A phenylalanine projecting from a helix sits at the centre of this binding site on a bacterial response regulatory domain-containing protein. The binder is a 124-residue nanobody. All structures and outcomes here are computed, not measured.

Target sequence: MAASTKKILLVEDDRFLRRACEASLRQRGFTVVPAMDGEEGLRLARSETPDLILLDLLMPRLPGIEVLRALKADGATKNIPVLVLSNSSREQDVAEVMELGAVDYWVKANLSLKELSERVVRLLGG

Starting nanobody: QVQLQESGGGLVQAGGSLRLSCAASEHFFSGGILGWFRQAPGKEREFVAAIFRSDGSTYYADSVKGRFTISRDNAKRTQYLQMSSLKPEDTAVYYCAAFGLRTSDGSRTDSTYWGQGTQVTVSS

A model of the two together, with the target as the first chain:
């Protein structure tokens, strides 16, 4: 709905990066639901039905690639677009993520939240 | 190992100003995110401000917008938080933070480095 705020699930364990991304996305008008680890991310994807998931692959305990696999295997969440954030630029890692059904892969090396926010706007409203 | 050191804290009257500084010990800032958090007694550490080195964009918590300004001086490997129109509610320990710093071996960390904190006390 054009008057409805789009909801983003942000799955990121690092408190600084998570809070900075939240602030940026909220300033752009999005509702942001934060998740501090992969298990919380999976649960909130089902209960909050977000319009987009931002998923960091580099998380302790539950690798983000397994979170992505679980999201795409579950009928309740498989159609939610997932934009992956990762430090890796290895072609094998990118190929695996895209094959699993992510809509985009973003290397975090020189992350610009302005550019990320613009990409999110394009993905959600095009 | 990167270490961050805050300075510039102290006691200031309401309505006053302070400038906090944060210096990195061994590595120059190359990309990444620089920022500040604060922690009041009995509360969780809360986000204050961030600056993205790649495009210079800045972000602030609602409680400090218009009063605080984050900036950096790459030549000195230092970031600053200029605080104006201070309120007693701004009393806290202020921590600087950095994410994505390049280590001495050329790799980039995917974790946040925190400073030790500097006390800011705003009296009425």
């Amino acid at each position: 709905m054009a008057a409805s705020t789009k909801k983003i699930l942000l799955v990121e364990d690092d408190r600084f990066l998570r809070r900075a991304c939240e602030a940026s996305l909220r300033q752009r008008g999005f509702t942001v639901v934060p998740a501090m680890d992969g298990e919380e991310g999976l649960r909130l994807a089902r209960s909050e039905t977000p319009d987009l998931i931002l998923l960091d692959l580099l998380m302790p305990r539950l690798p983000g690639i397994e979170v992505l696999r679980a999201l795409k295997a579950d009928g309740a969440t498989k159609n939610i677009p997932v934009l992956v954030l990762s430090n890796s630029s290895r072609e094998q890692d990118v190929a695996e993520v895209m094959e699993l059904g992510a809509v985009d892969y973003w290397v975090k090396a020189n992350l610009s939240l302005k550019e990320l926010s613009e990409r999110v706007v394009r993905l959600l409203g095009g | 190992q990167v270490q961050l050191q805050e300075s510039g804290g102290g006691l200031v009257q309401a309505g006053g100003s302070l400038r906090l500084s944060c210096a990195a010990s061994e590595h120059f800032f190359s990309g990444g995110i620089l920022g500040w958090f604060r922690q009041a007694p009995g509360k969780e550490r809360e986000f204050v401000a961030a600056i993205f080195r790649s495009d210079g964009s800045t972000y602030y918590a609602d409680s400090v917008k218009g009063r605080f300004t984050i900036s950096r001086d790459n030549a000195k490997r230092t970031q600053y938080l200029q605080m104006s129109s201070l309120k007693p509610e701004d009393t806290a320990v202020y921590y600087c933070a950095a994410f994505g710093l390049r280590t001495s071996d050329g790799s980039r960390t995917d974790s946040t480095y925190w400073g030790q904190g500097t006390q800011v006390t705003v009296s009425s």

Numbering runs sequentially along each chain and follows no antibody scheme. That phenylalanine, target F16, is surrounded by binder I33 in CDR1, F37 in the framework, A50 in CDR2, and A97, F99 and T112 in CDR3. Every replacement is in the binder, and each mutant is compared with the parent sequence, the best design so far.

Q: L34 and G35 in CDR1 graze target F16, D55 in CDR2 hydrogen-bonds to target S112, and T109 in CDR3 has no steady contact. Does predicted binding survive L34I/G35L/D55W/T109Y intact?

A: No, it weakens greatly, and no reliable pose emerges. Leucine at 35 may crowd F16, but any of the four replacements could be responsible.

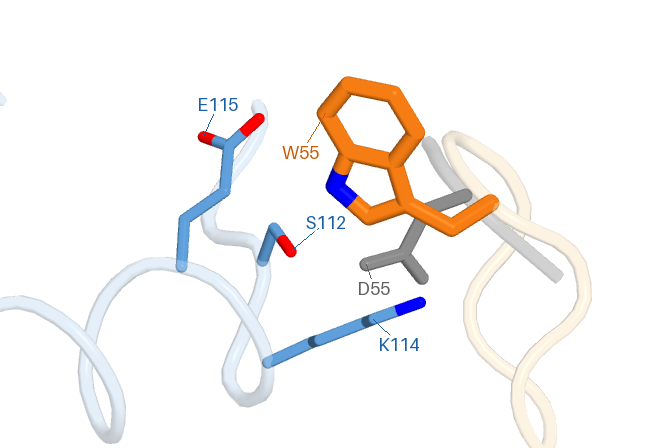
D55W, overlaid on the parent's pose, with the old side chain gray, the new one orange and target S112, K114 and E115 blue. The close-ups each come from a single predicted structure, whose polar contacts are dashed; some don't hold up in repeat predictions, and the text doesn't count them.

Q: L101 in CDR3 makes no lasting contact with the target. Verdict on L101V?

A: Beneficial in the prediction, so this becomes the parent sequence. V101 makes no steady contact either, but binder I33 and F99 now reach target L111. The branched valine may shift the loop, though the contacts establish no cause.

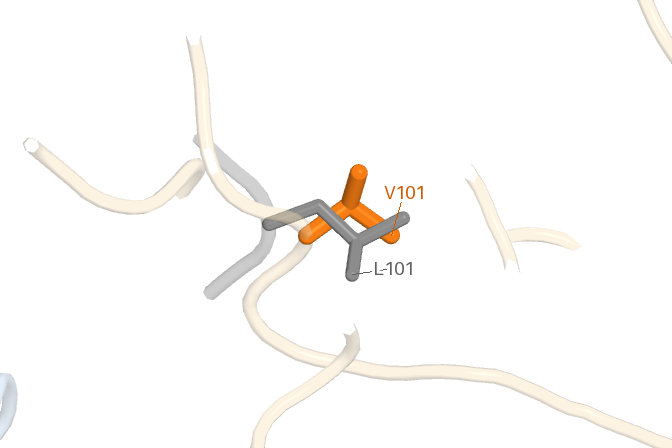
L101V, with no target residue near enough to draw.

Q: A50 and T112 both rest against target F16, and T112 hydrogen-bonds to target D14 through backbone and side chain. Does A50L/T112L help or hurt?

A: It hurts predicted binding badly, leaving the pose uncertain. Leucine lacks threonine's hydroxyl, and two larger side chains may overfill the space around F16.

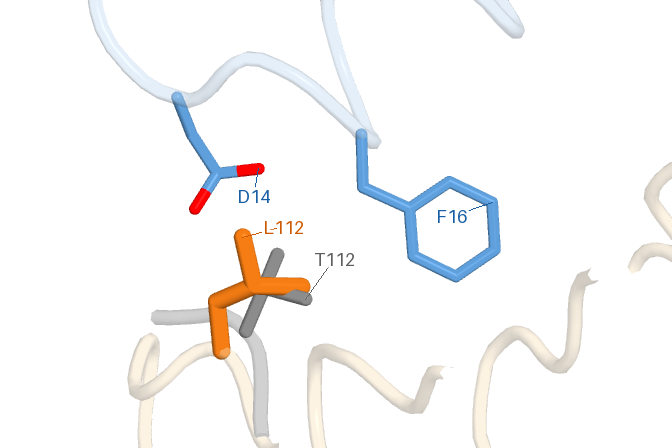
T112L, overlaid on the parent's pose, beside target D14 and F16.

Q: In CDR2, S54 hydrogen-bonds to the backbone of target L111, and Y59 lies along target A23, S24 and Q27. In CDR3, F99 contacts target D14, F16, L17 and L111, while D110 forms a salt bridge with target K108. Does S54D/Y59F/F99E/D110P bring stronger binding?

A: No, modelled binding weakens sharply, with no dependable pose. Putting a charge into a largely hydrophobic patch and removing the salt bridge are both plausible causes.

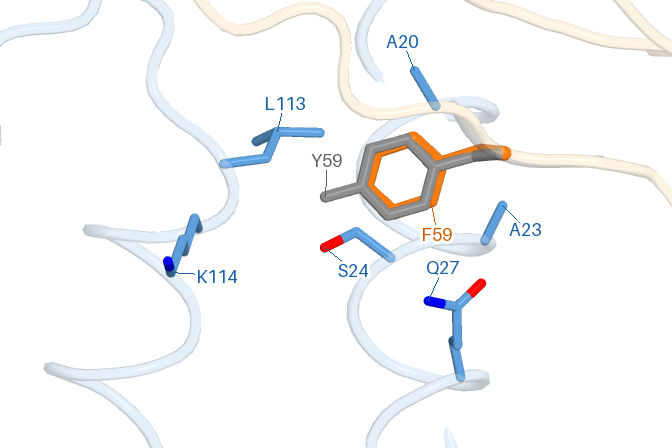
Y59F, overlaid on the parent's pose, near target A23, S24, Q27 and L113.

Q: L34 brushes target F16, while T112 touches that ring and bonds to target D14. Does L34E/T112N make the binder stick better?

A: No, predicted binding is far worse, and the binder cannot be placed confidently. Asparagine may fit less well than threonine, and glutamate at 34, normally an inward-facing position, may disturb the fold.

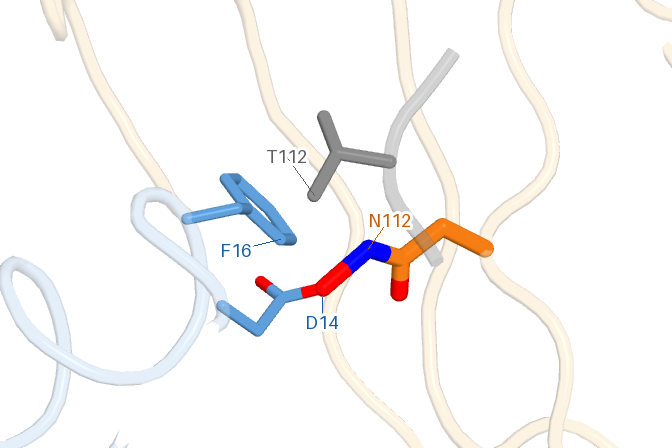
T112N beside target D14 and F16.

Q: L34, D55 and T58 lightly touch target F16, K114 and Q27 respectively, and F99 presses against the patch around target F16 and L17. Does L34I/D55N/T58R/F99L weaken binding?

A: Yes, severely in the prediction, and no convincing pose appears. Losing the aromatic ring at 99 may matter, although this mutant does not isolate it.

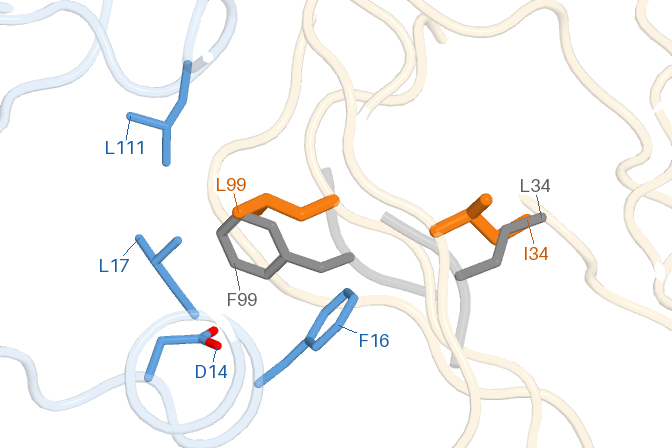
F99L and L34I with target D14, F16, L17 and L111.

Q: F52 in CDR2 sits against target A20, L111 and L113, while T103 in CDR3 has no regular partner. Does binding survive F52E/T103R intact?

A: Yes, and it is predicted to improve greatly, so both replacements join the parent sequence. E52 hydrogen-bonds to target S112 and the backbone of L113 and K114, while R103 makes no steady contact. The carboxylate probably suits exposed amides where a target helix begins, though it was not tested alone.

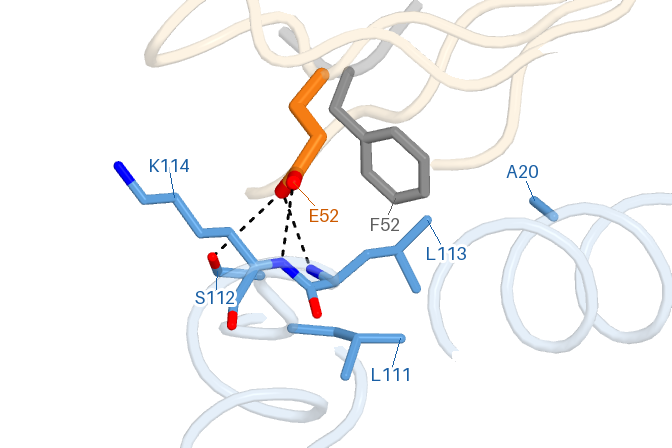
F52E with target A20, L111, S112, L113 and K114.

Q: D55 skims target K114, while Y59 bonds to that residue's backbone and covers target A23, S24, Q27 and L113. Verdict on D55L/Y59W?

A: Detrimental, as modelled. L55 only grazes target S112. W59 keeps the packing but loses the hydrogen bond, and binder D110 loses its salt bridge. The larger ring may nudge the binder out of position.

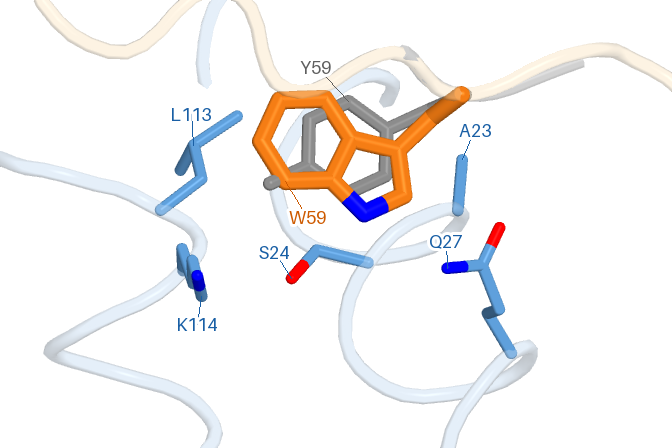
Y59W with target A23, S24, Q27, L113 and K114.

Q: I33 contacts target F16 and L113, L34 and G35 border F16, and D110 engages target N87 and K108. Does I33N/L34F/G35Q/D110Y help or hurt?

A: It hurts computed binding greatly, and the pose is unresolved. Likely costs include a more polar, crowded pocket for F16 and the loss of the charge facing K108.

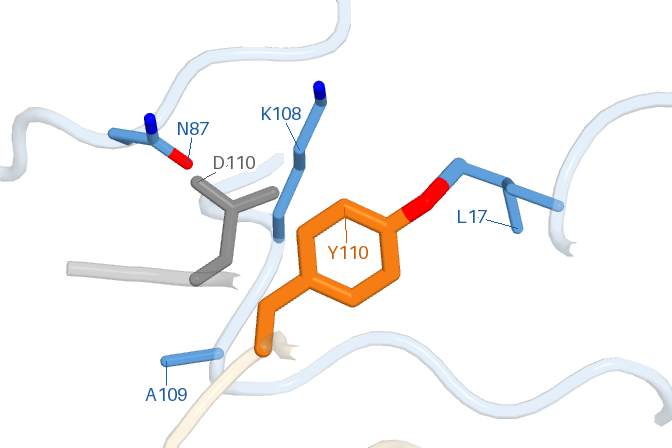
D110Y with target L17, N87, K108 and A109.

Q: A50 now only just reaches target F16 and A20. Does A50Q bring stronger binding than the parent sequence?

A: No, predicted binding falls steeply. Q50 gains a hydrogen bond to the backbone of target A20, but binder F47 loses target A23 and binder Y59 loses target L113. The longer side chain probably wedges the surfaces apart, costing more than its new bond repays.

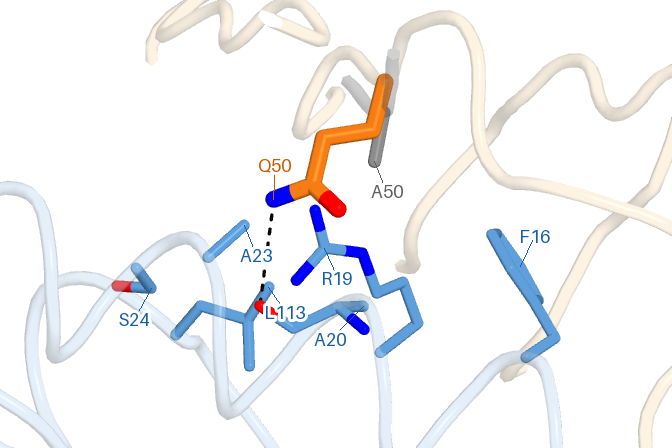
A50Q with target F16, R19, A20, A23, S24 and L113.

Q: D110 bonds to target N87 and pairs with target K108, while T112 bonds to target D14 and touches F16. Does D110S/T112Y make the binder stick better?

A: No, it is expected to bind far worse. S110 keeps a bond to N87 but cannot form the salt bridge. Y112 contacts target D14, F16 and L17 and bonds to K108 instead of D14. The extra packing apparently cannot replace the original polar pairings.

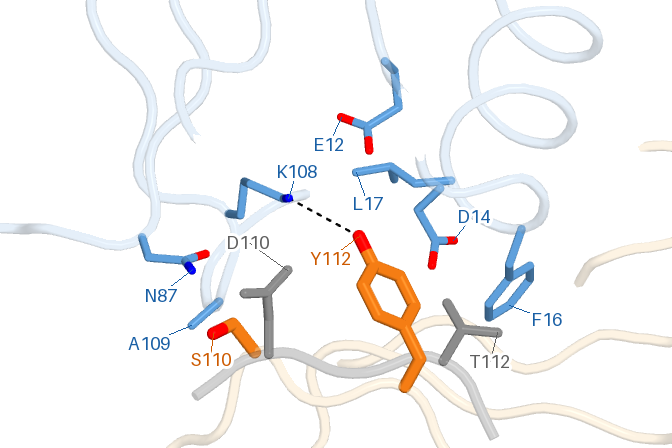
T112Y and D110S with target D14, F16, L17, N87 and K108.

Q: G35 and R108 graze target F16 and A109 respectively, E52 grips target S112 through K114, and F99 meets target F16, L17 and K108. Does G35P/E52N/F99L/R108Q weaken binding?

A: Yes, the predicted loss is large, with no trustworthy pose. Proline may distort its strand, and losing the carboxylate at 52 or the ring at 99 could also contribute.

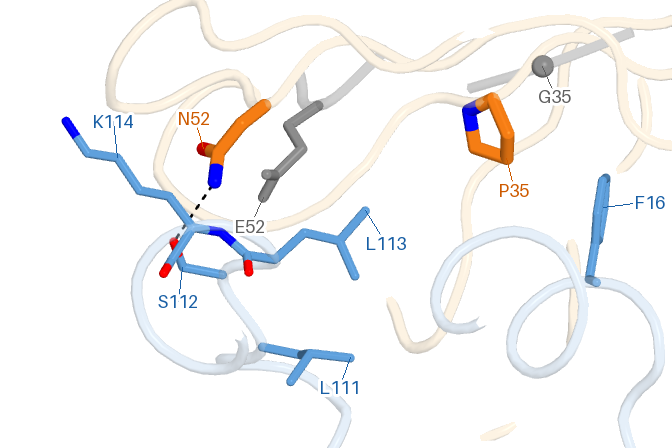
E52N and G35P with target F16, L111, S112, L113 and K114.

Q: G32 in CDR1 and G106 in CDR3 lack steady contacts, F99 meets target F16, L17 and K108, and R108 brushes target A109. Does binding survive G32K/F99Y/G106Y/R108S intact?

A: Yes, and predicted binding improves, so all four enter the parent sequence. K32 bonds to the backbone of target A109 and touches L111, while Y99 retains target F16 and L17. Y106 pairs backbones with target S89 and leans on R90, and binder S108 hydrogen-bonds with target N87 through backbone and side chain. Fastening CDR3 along this target loop plausibly helps, though no single replacement can take the credit.

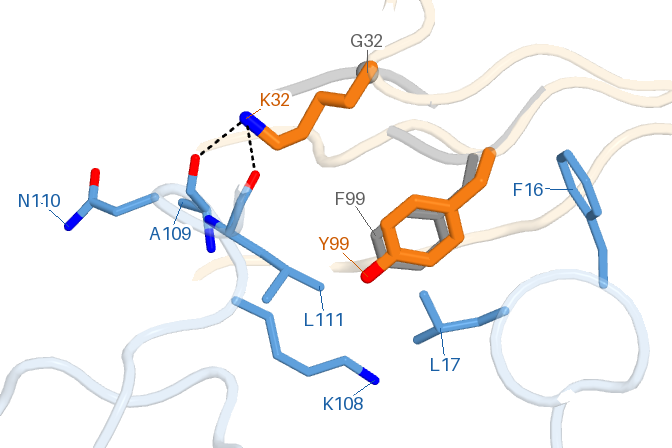
F99Y and G32K with target F16, L17, K108, A109, N110 and L111.

Q: E52 bonds to the backbone of target L113 and K114, and Y59 covers target A23, S24 and L113. Y106 holds target S89 and R90, and S107 bonds to the backbone of target N87. Verdict on E52D/Y59E/Y106V/S107W?

A: Detrimental in the prediction. The shorter D52 keeps the bond to L113 but loses K114, and V106 and W107 disengage. E59 gains a bond to target S24 and a salt bridge with target R28, apparently too little to compensate.

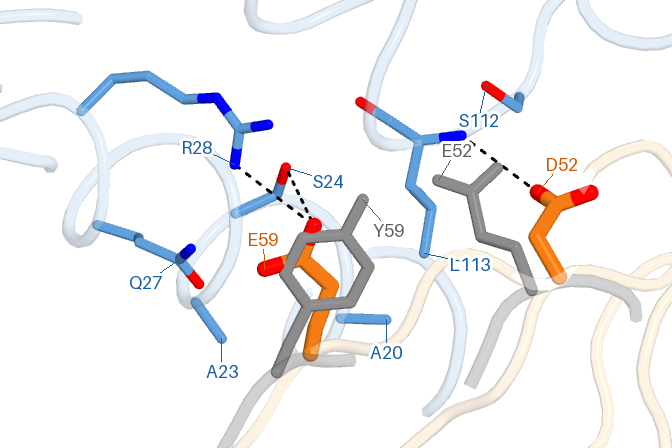
Y59E and E52D with target A23, S24, R28, S112 and L113.

Q: S107 in CDR3 hydrogen-bonds to the backbone of target N87. Does S107Y alone help or hurt?

A: It hurts modelled binding. Y107 rests against N87 without that bond, and binder Y106 loses its backbone pairing with target S89. A small serine probably lets the two loops lie closer together.

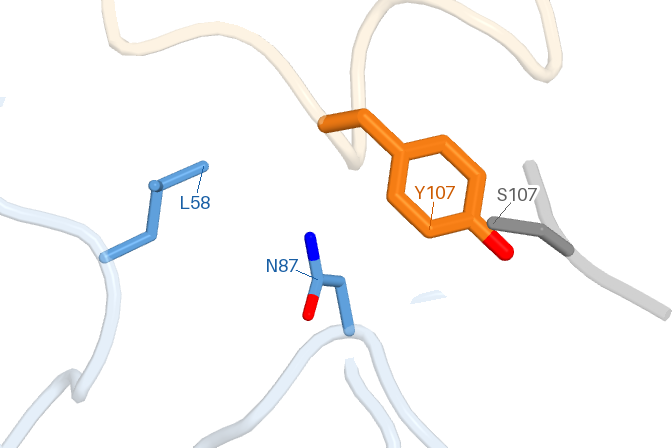
S107Y, with the parent overlaid on the new pose, near target L58 and N87.

The best design carries G32K/F52E/F99Y/L101V/T103R/G106Y/R108S and is predicted to bind far better than the starting nanobody.

Final sequence: QVQLQESGGGLVQAGGSLRLSCAASEHFFSGKILGWFRQAPGKEREFVAAIERSDGSTYYADSVKGRFTISRDNAKRTQYLQMSSLKPEDTAVYYCAAYGVRRSDYSSTDSTYWGQGTQVTVSS

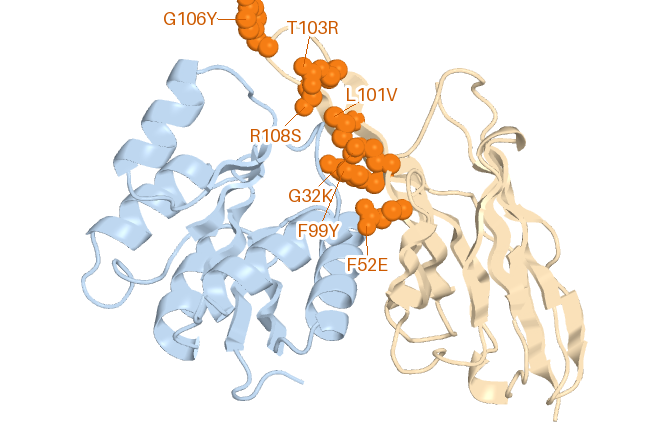
The final complex, with the target pale blue, the binder pale orange and side chains that differ from the start as orange spheres.

The predictions favor a snug, largely hydrophobic pocket for target F16, built from binder I33, F37, A97, W114, a small A50 and an aromatic ring at 99, with F47 and Y59 lying along the same target helix. Around it they favor precise polar partners: glutamate at 52 for the backbone of target L113 and K114, aspartate at 110 for target K108, and threonine at 112 for target D14. Binder K32 and V101 reach target A109, while Y106 and serines at 107 and 108 follow the target loop from N87 to R90.

The clearest things to avoid are glutamine at 50 and tyrosine at 107, probably because of their bulk. Combined replacements also argue, less directly, against enlarging 35 or 112, removing the ring at 99, replacing Y59 or giving up the charge at 110.